The target is a bacterial HMA domain-containing protein.

Target sequence: MMAKTHLKIEGMTCQHCVSHVTEALEAVPGVTSAKVNLKKGEAVVKSEDTSLEQLSAAVSSAGYQVV

Starting nanobody, numbered sequentially along the chain: QVQLVESGGALVQPGGSLRLSCAASGFTLSNYILRWYRQAPGKEREWVAAISRLYGFRTYEDSVKGRFTISRDDARNTVYLQMNSLKPEDTAVYYCAAKRSSYYLDYDDDDAYDHWGQGTQVTVSS

The two are predicted to dock like this:
Amino acid sequence: MMAKTHLKIEGMTCQHCVSHVTEALEAVPGVTSAKVNLKKGEAVVKSEDTSLEQLSAAVSSAGYQVV
Amino acid sequence: QVQLVESGGALVQPGGSLRLSCAASGFTLSNYILRWYRQAPGKEREWVAAISRLYGFRTYEDSVKGRFTISRDDARNTVYLQMNSLKPEDTAVYYCAAKRSSYYLDYDDDDAYDHWGQGTQVTVSS
């Protein structure tokens, strides 16, 4: 079952931040898309069978923090 | 004409190693997220590993962490899965998949075109 998860992400200040977060999220199992908005500091993740913990860990691995 | 072709599946003993390859033809892998899936007899297909396109972020299903390694060689248009310390429960048909990154897509544009291989059989038994 596909779900949308909204993440609020602290620390994104430039387009490199956006591409890092996007790539980290897209590598998470079950993620079909990750749309990251720099201005809002948010990501909308479409996924199947993923947990918030997995998505948060991916954002942390890219160097940012889900709040 | 567009295809992904897996190779390297074999019969191996428990504790053995295999390296799977997946070569793309008719398109280039450089703009794609690359993933490996597997399907064991009587089970649903499950995700195994993924690698991002630019920064090389890698993720793995918990049961294969520390044993499997995904890698990509965009110059050879190929993705690999190195499988070490194989167990009987790793027996499955392994599929590679390429998914277009959503970086360039609008929020409502969720139909990035996926490419799938035909699968390669890995059997781990004594």

All structures here are models, and the effects on binding are estimated from them without any experimental test.

What does Y55R do in the binder's CDR2?

The replacement is computed to be unfavorable, so the starting design remains the incumbent. An aromatic ring gives way to a flexible, positively charged side chain, but neither design can be placed reliably on the target, so contacts cannot explain the result.

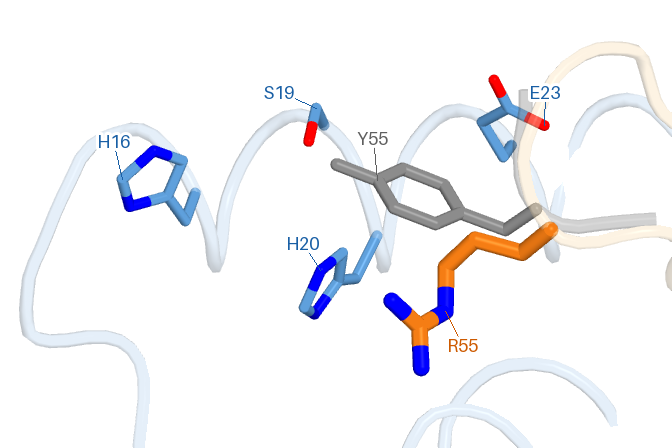
Y55R is shown with the old side chain in gray, the new one in orange, and target His16, Ser19, His20 and Glu23 in blue. Each close-up shows one of several predicted models, with close polar atoms joined by dashes; the text follows the consensus of the predictions, so the two can differ.

How does I33Y+S101K+L105I+Y107D fare?

This combination is computed to be unfavorable and is dropped. It adds a ring to CDR1, and brings two charges and a differently branched side chain to CDR3. The binding pose stays uncertain, and no single replacement can be blamed.

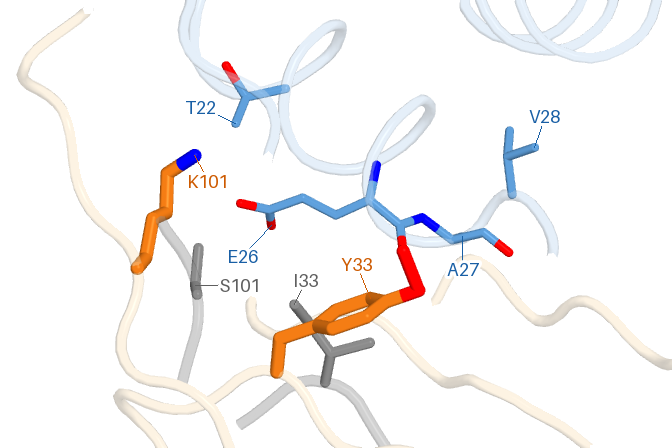
S101K and I33Y appear with target Thr22, Glu26, Ala27 and Val28.

What about S101D+Y107H in CDR3?

The pair is computed to be unfavorable, leaving the incumbent in place. A small hydroxyl side chain becomes an acid, and tyrosine becomes a smaller, more polar ring. There is still no dependable pose to interpret.

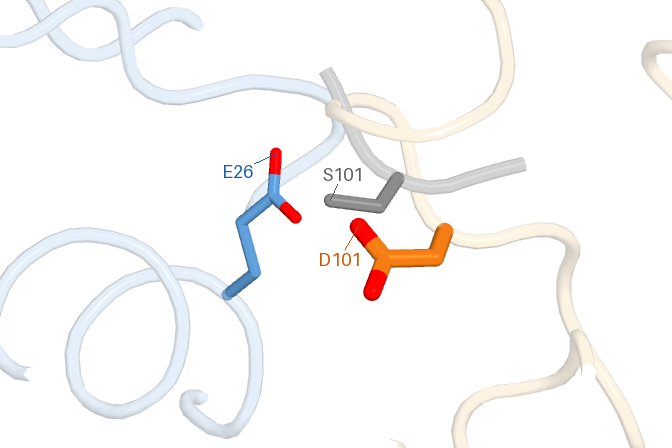
S101D is shown with target Glu26.

What comes of F57I in CDR2?

It is computed to be about neutral and is not kept. A smaller, branched hydrocarbon replaces the ring, but with neither design docked convincingly, this round says little about what an interface would need here.

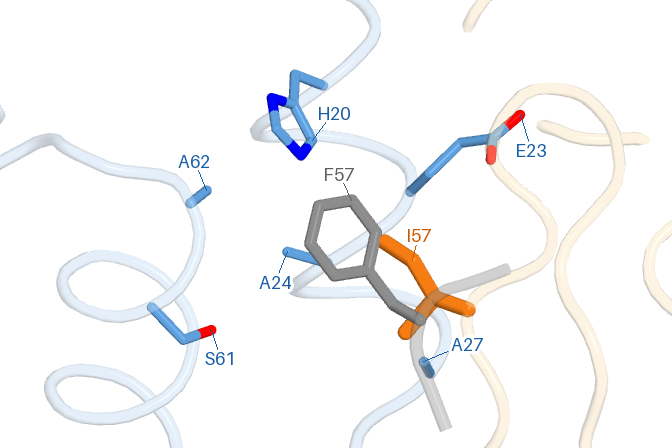
F57I appears with target His20, Glu23, Ala24, Ala27 and Ala62.

How does the binder respond to I33N+A50F+Y55D+T59P?

The set is computed to be unfavorable and is discarded. CDR1 becomes more polar, while CDR2 gains bulk at position 50, an acid at 55 and a backbone-restricting proline at 59. Without a trustworthy pose, the cause remains open.

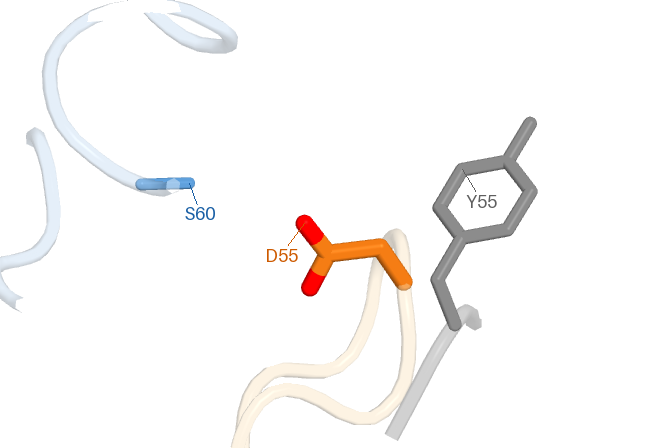
Y55D is shown with target Ser60, with the old binder laid onto the new pose.

What happens with R53S+Y55F+G56A+K99R?

Together these are computed to be favorable, and all four pass into the new incumbent. A credible pose now emerges, with CDR2 against a target helix. Binder Ser53 hydrogen-bonds to target Glu23 through both side chain and backbone. Binder Phe55 adds another backbone hydrogen bond to that glutamate and rests against target Ser19, His20 and Glu23.

Binder Ala56 only grazes target Glu23, while Arg99 in CDR3 meets Thr32 on a target strand. Surrounding a carboxylate with hydrogen-bond donors plausibly anchors CDR2, although the credit belongs to the whole set.

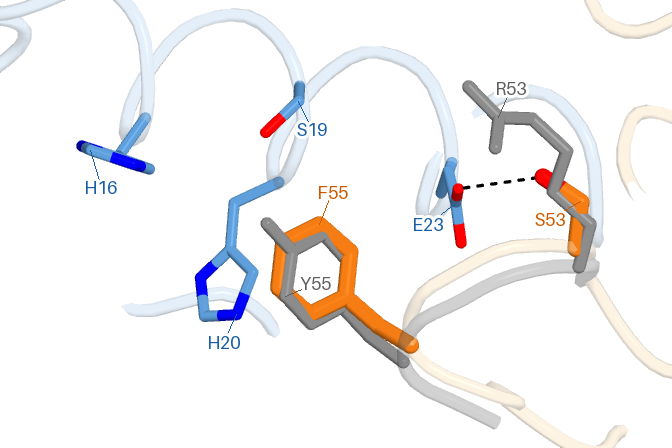
Y55F and R53S appear with target His16, Ser19, His20 and Glu23.

What is the effect of Y103R in CDR3?

This replacement is computed to be favorable and is carried forward. Binder Tyr103 lies against target Val18, Ser19 and Thr22. Arginine gives up the valine contact, keeps the other two and forms a salt bridge with target Glu23. Its long chain probably suits this spot because it can follow the helix and deliver a positive charge to the acid.

Contacts also appear elsewhere: binder Phe55 reaches target His16, and binder Leu105 and Tyr107 meet target Lys35 and Val44, respectively.

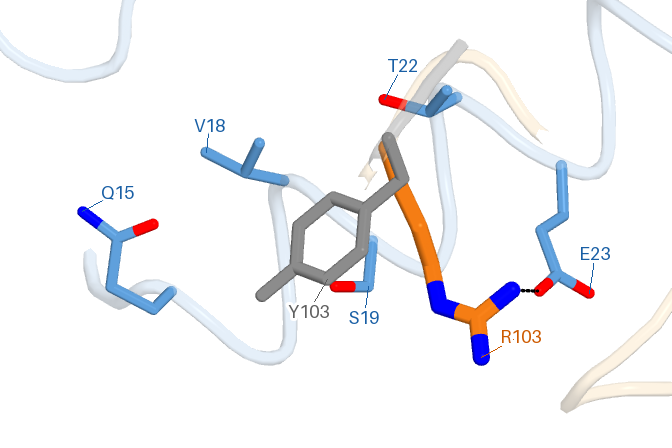
Y103R is shown with target Val18, Ser19, Thr22 and Glu23.

Where does Y107L lead?

It is computed to be roughly neutral, and the incumbent keeps Tyr107. This CDR3 ring touches target Lys35, Val36, Asn37 and Val44, whereas leucine touches only Lys35 and Val44. Nonpolar contact with those two may supply most of what the side chain contributes.

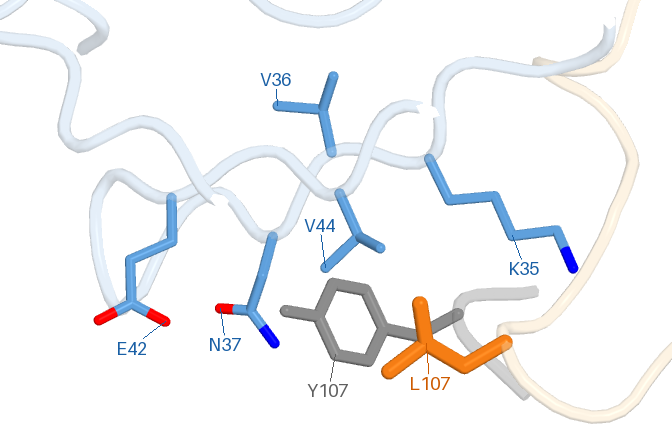
Y107L appears with target Lys35, Val36, Asn37 and Val44.

And L29I in CDR1?

The swap is computed to make essentially no difference, so binder Leu29 stays. Neither isomer makes a lasting contact with the target, which fits the lack of an effect.

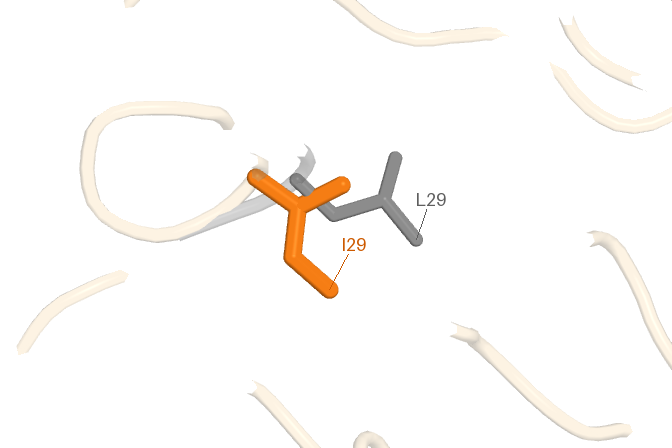
L29I is shown with no target residue near enough to be drawn.

What follows from L54I+S101I+R103S+D111E?

The combination is computed to be strongly unfavorable and is rejected. In the incumbent, the Leu54 backbone and the Arg103 side chain engage target Glu23, and binder Ser101 hydrogen-bonds to target Glu26. Binder Asp111 hydrogen-bonds to target Ser33 and forms salt bridges with target Lys35 and Lys46.

The variant has no reliable pose at all. Removing a positive charge and a hydroxyl that partner the target's acids is a plausible cause, but the four effects cannot be separated.

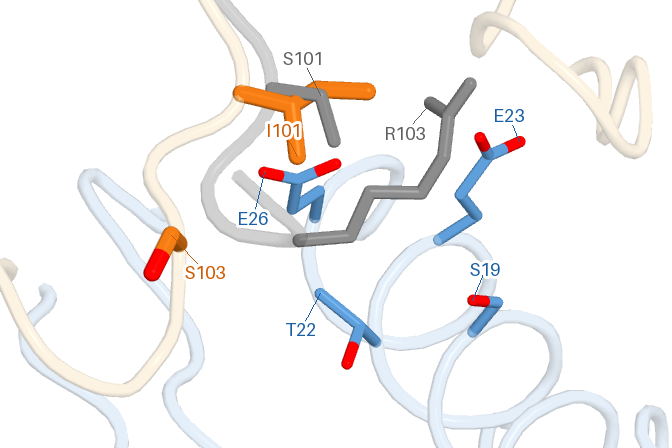
R103S and S101I appear with target Ser19, Thr22, Glu23 and Glu26, with the variant laid onto the earlier design's pose.

How does S52T+F57I play out in CDR2?

The pair is computed to be strongly favorable and joins the incumbent. Binder Thr52 keeps serine's hydrogen bond and packing with target Glu23 and, with its extra methyl group, also reaches target Ala27. Binder Ile57 stays against target Glu23 and Ala24 while shedding phenylalanine's contacts with target His20 and Ala62.

Compact, branched side chains may fit this alanine-bearing helix face more snugly. F57I alone is neutral in the starting design, but that design lacks a settled pose, so the comparison cannot divide the credit.

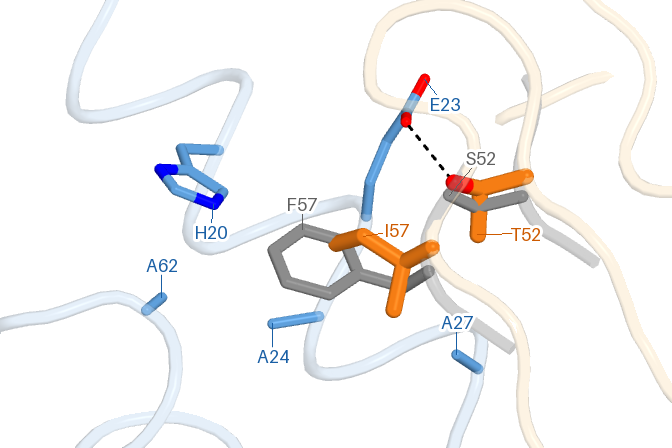
F57I and S52T are shown with target His20, Glu23, Ala24, Ala27 and Ala62.

What does I57E+R99S bring?

It is computed to be strongly unfavorable, and the incumbent stands. Binder Ile57 sits against target Glu23 and Ala24, and binder Arg99 leans on target Thr32 and hydrogen-bonds to its backbone. After the replacements, the binder can no longer be placed with confidence. The new glutamate may repel target Glu23, and serine is probably too short to reach the strand.

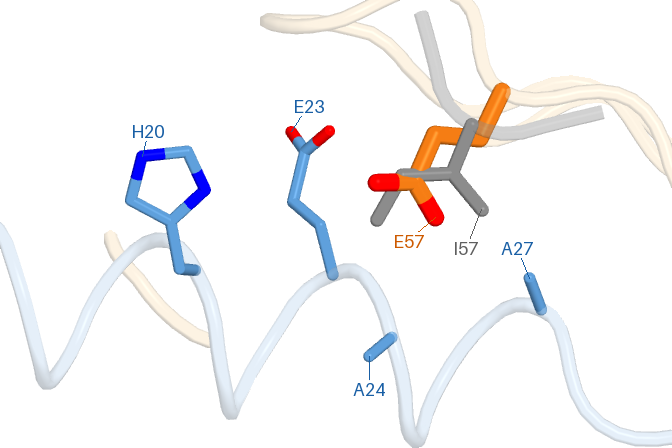
I57E appears with target His20, Glu23, Ala24 and Ala27.

How about I57Q+D106Y?

This round is also computed to be strongly unfavorable, and neither replacement is kept. Where isoleucine nestles against the helix, binder Gln57 only brushes target Glu23, Ala24 and Ala27. Position 106 in CDR3 hardly touches target Lys35 as either aspartate or tyrosine. Lost nonpolar packing is a likely explanation, though removing a negative charge near the lysine could contribute.

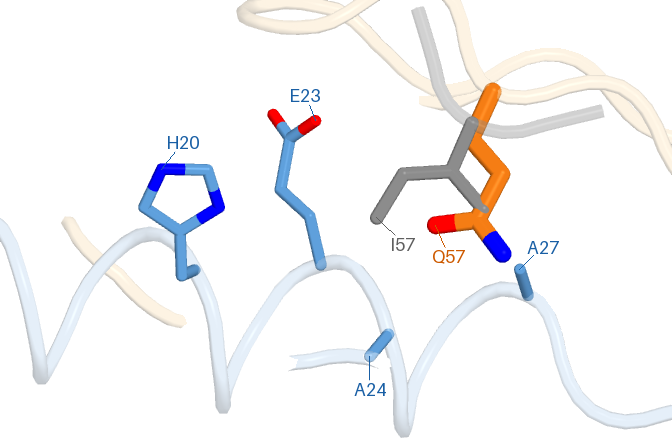
I57Q is shown with target His20, Glu23, Ala24 and Ala27.

What results from F55L+R99N?

The two are computed to be strongly unfavorable and are set aside. Binder Leu55 retains the backbone hydrogen bond to target Glu23 and the packing there and on His20, but loses the ring's contacts with target His16 and Ser19. Binder Asn99 loses arginine's hold on target Thr32, and the salt bridge from binder Asp111 to target Lys35 disappears too. The shorter side chains seem to loosen contact with both helix and strand, in unknown proportion.

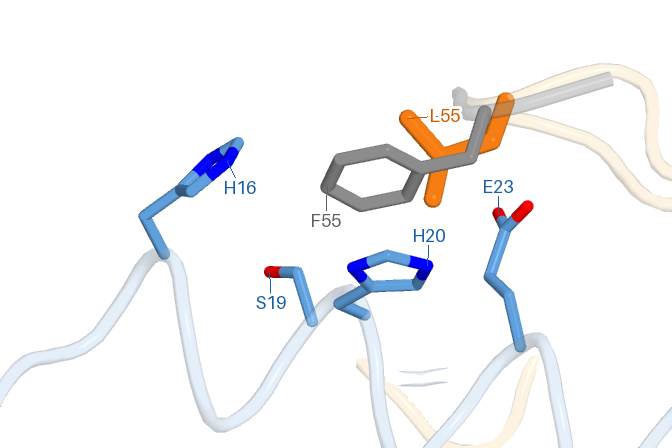
F55L appears with target His16, Ser19, His20 and Glu23.

What does I57W do on its own?

Tryptophan is computed to be strongly unfavorable, so binder Ile57 remains. The large ring keeps the contacts with target Glu23 and Ala24 and adds target His20 and Ala62, much as phenylalanine does. The contacts alone do not explain the penalty, but the bulk may keep CDR2 from seating well. Touching more of the target need not improve predicted binding.

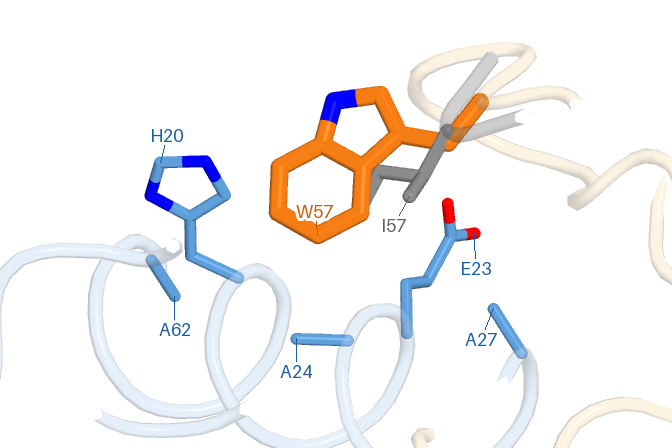
I57W is shown with target His20, Glu23, Ala24, Ala27 and Ala62.

How does S53R+A56S+I57F+D114E compare with the incumbent?

The set is computed to be strongly unfavorable and is not adopted. Binder Arg53 merely skims target Glu23, losing serine's hydrogen bond, which suggests that an opposite charge is of little use without the geometry to pair. Binder Phe57 again extends to target His20. Binder position 56 stays marginal, and 114 has no stable contact either way. In CDR3, Ser102 and Leu105 lose their packing against target Ala34 and Lys35, respectively. Several of these changes may share the blame.

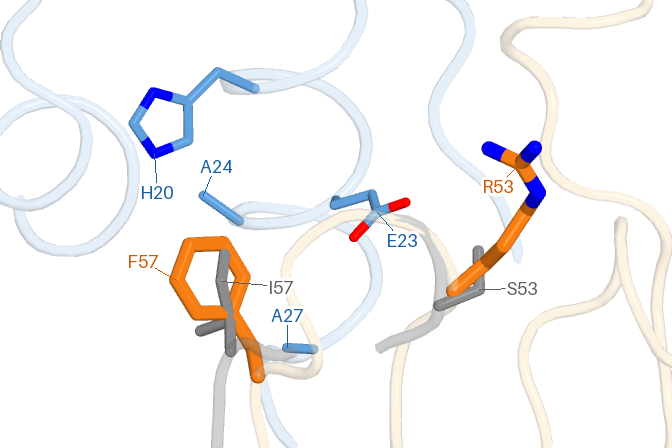
I57F and S53R appear with target His20, Glu23, Ala24 and Ala27.

Which design comes out best overall?

It carries S52T+R53S+Y55F+G56A+F57I+K99R+Y103R and is computed to be far more favorable than the start, with moderate confidence in its modeled interface.

Its sequence is: QVQLVESGGALVQPGGSLRLSCAASGFTLSNYILRWYRQAPGKEREWVAAITSLFAIRTYEDSVKGRFTISRDDARNTVYLQMNSLKPEDTAVYYCAARRSSRYLDYDDDDAYDHWGQGTQVTVSS

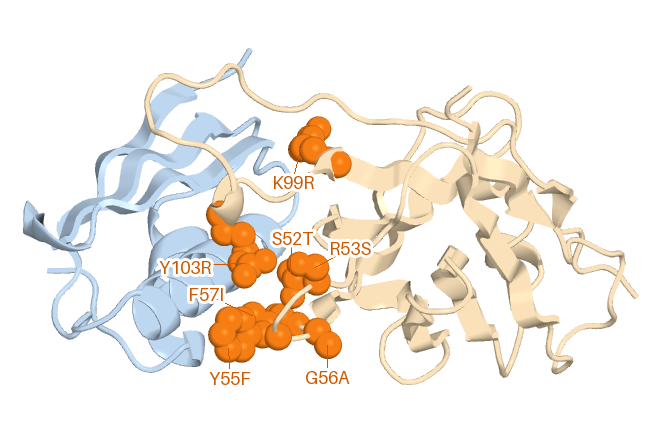
The whole complex shows the target in pale blue and the binder in pale orange, with side chains that differ from the start as orange spheres.

What does this target want from a binder?

The predictions favor surrounding target Glu23 with hydrogen bonds from small hydroxyl side chains at binder positions 52 and 53 and the backbone at 54 and 55, plus a salt bridge from binder Arg103. Along the same helix, they favor phenylalanine at binder position 55 and compact, nonpolar isoleucine at 57. Target Glu26 takes hydrogen bonds from binder Ser101 and Ser102.

On the target's strands, the models favor a long donor, binder Arg99, for the backbone of Thr32, and an acid, binder Asp111, for Lys35 and Lys46. Either tyrosine or leucine serves at binder position 107.

The predictions argue against tryptophan at binder position 57. Less directly, since the evidence comes from combined replacements, they also discourage polar or acidic residues there, shorter side chains at 55 and 99, and removing the partners of the two target glutamates.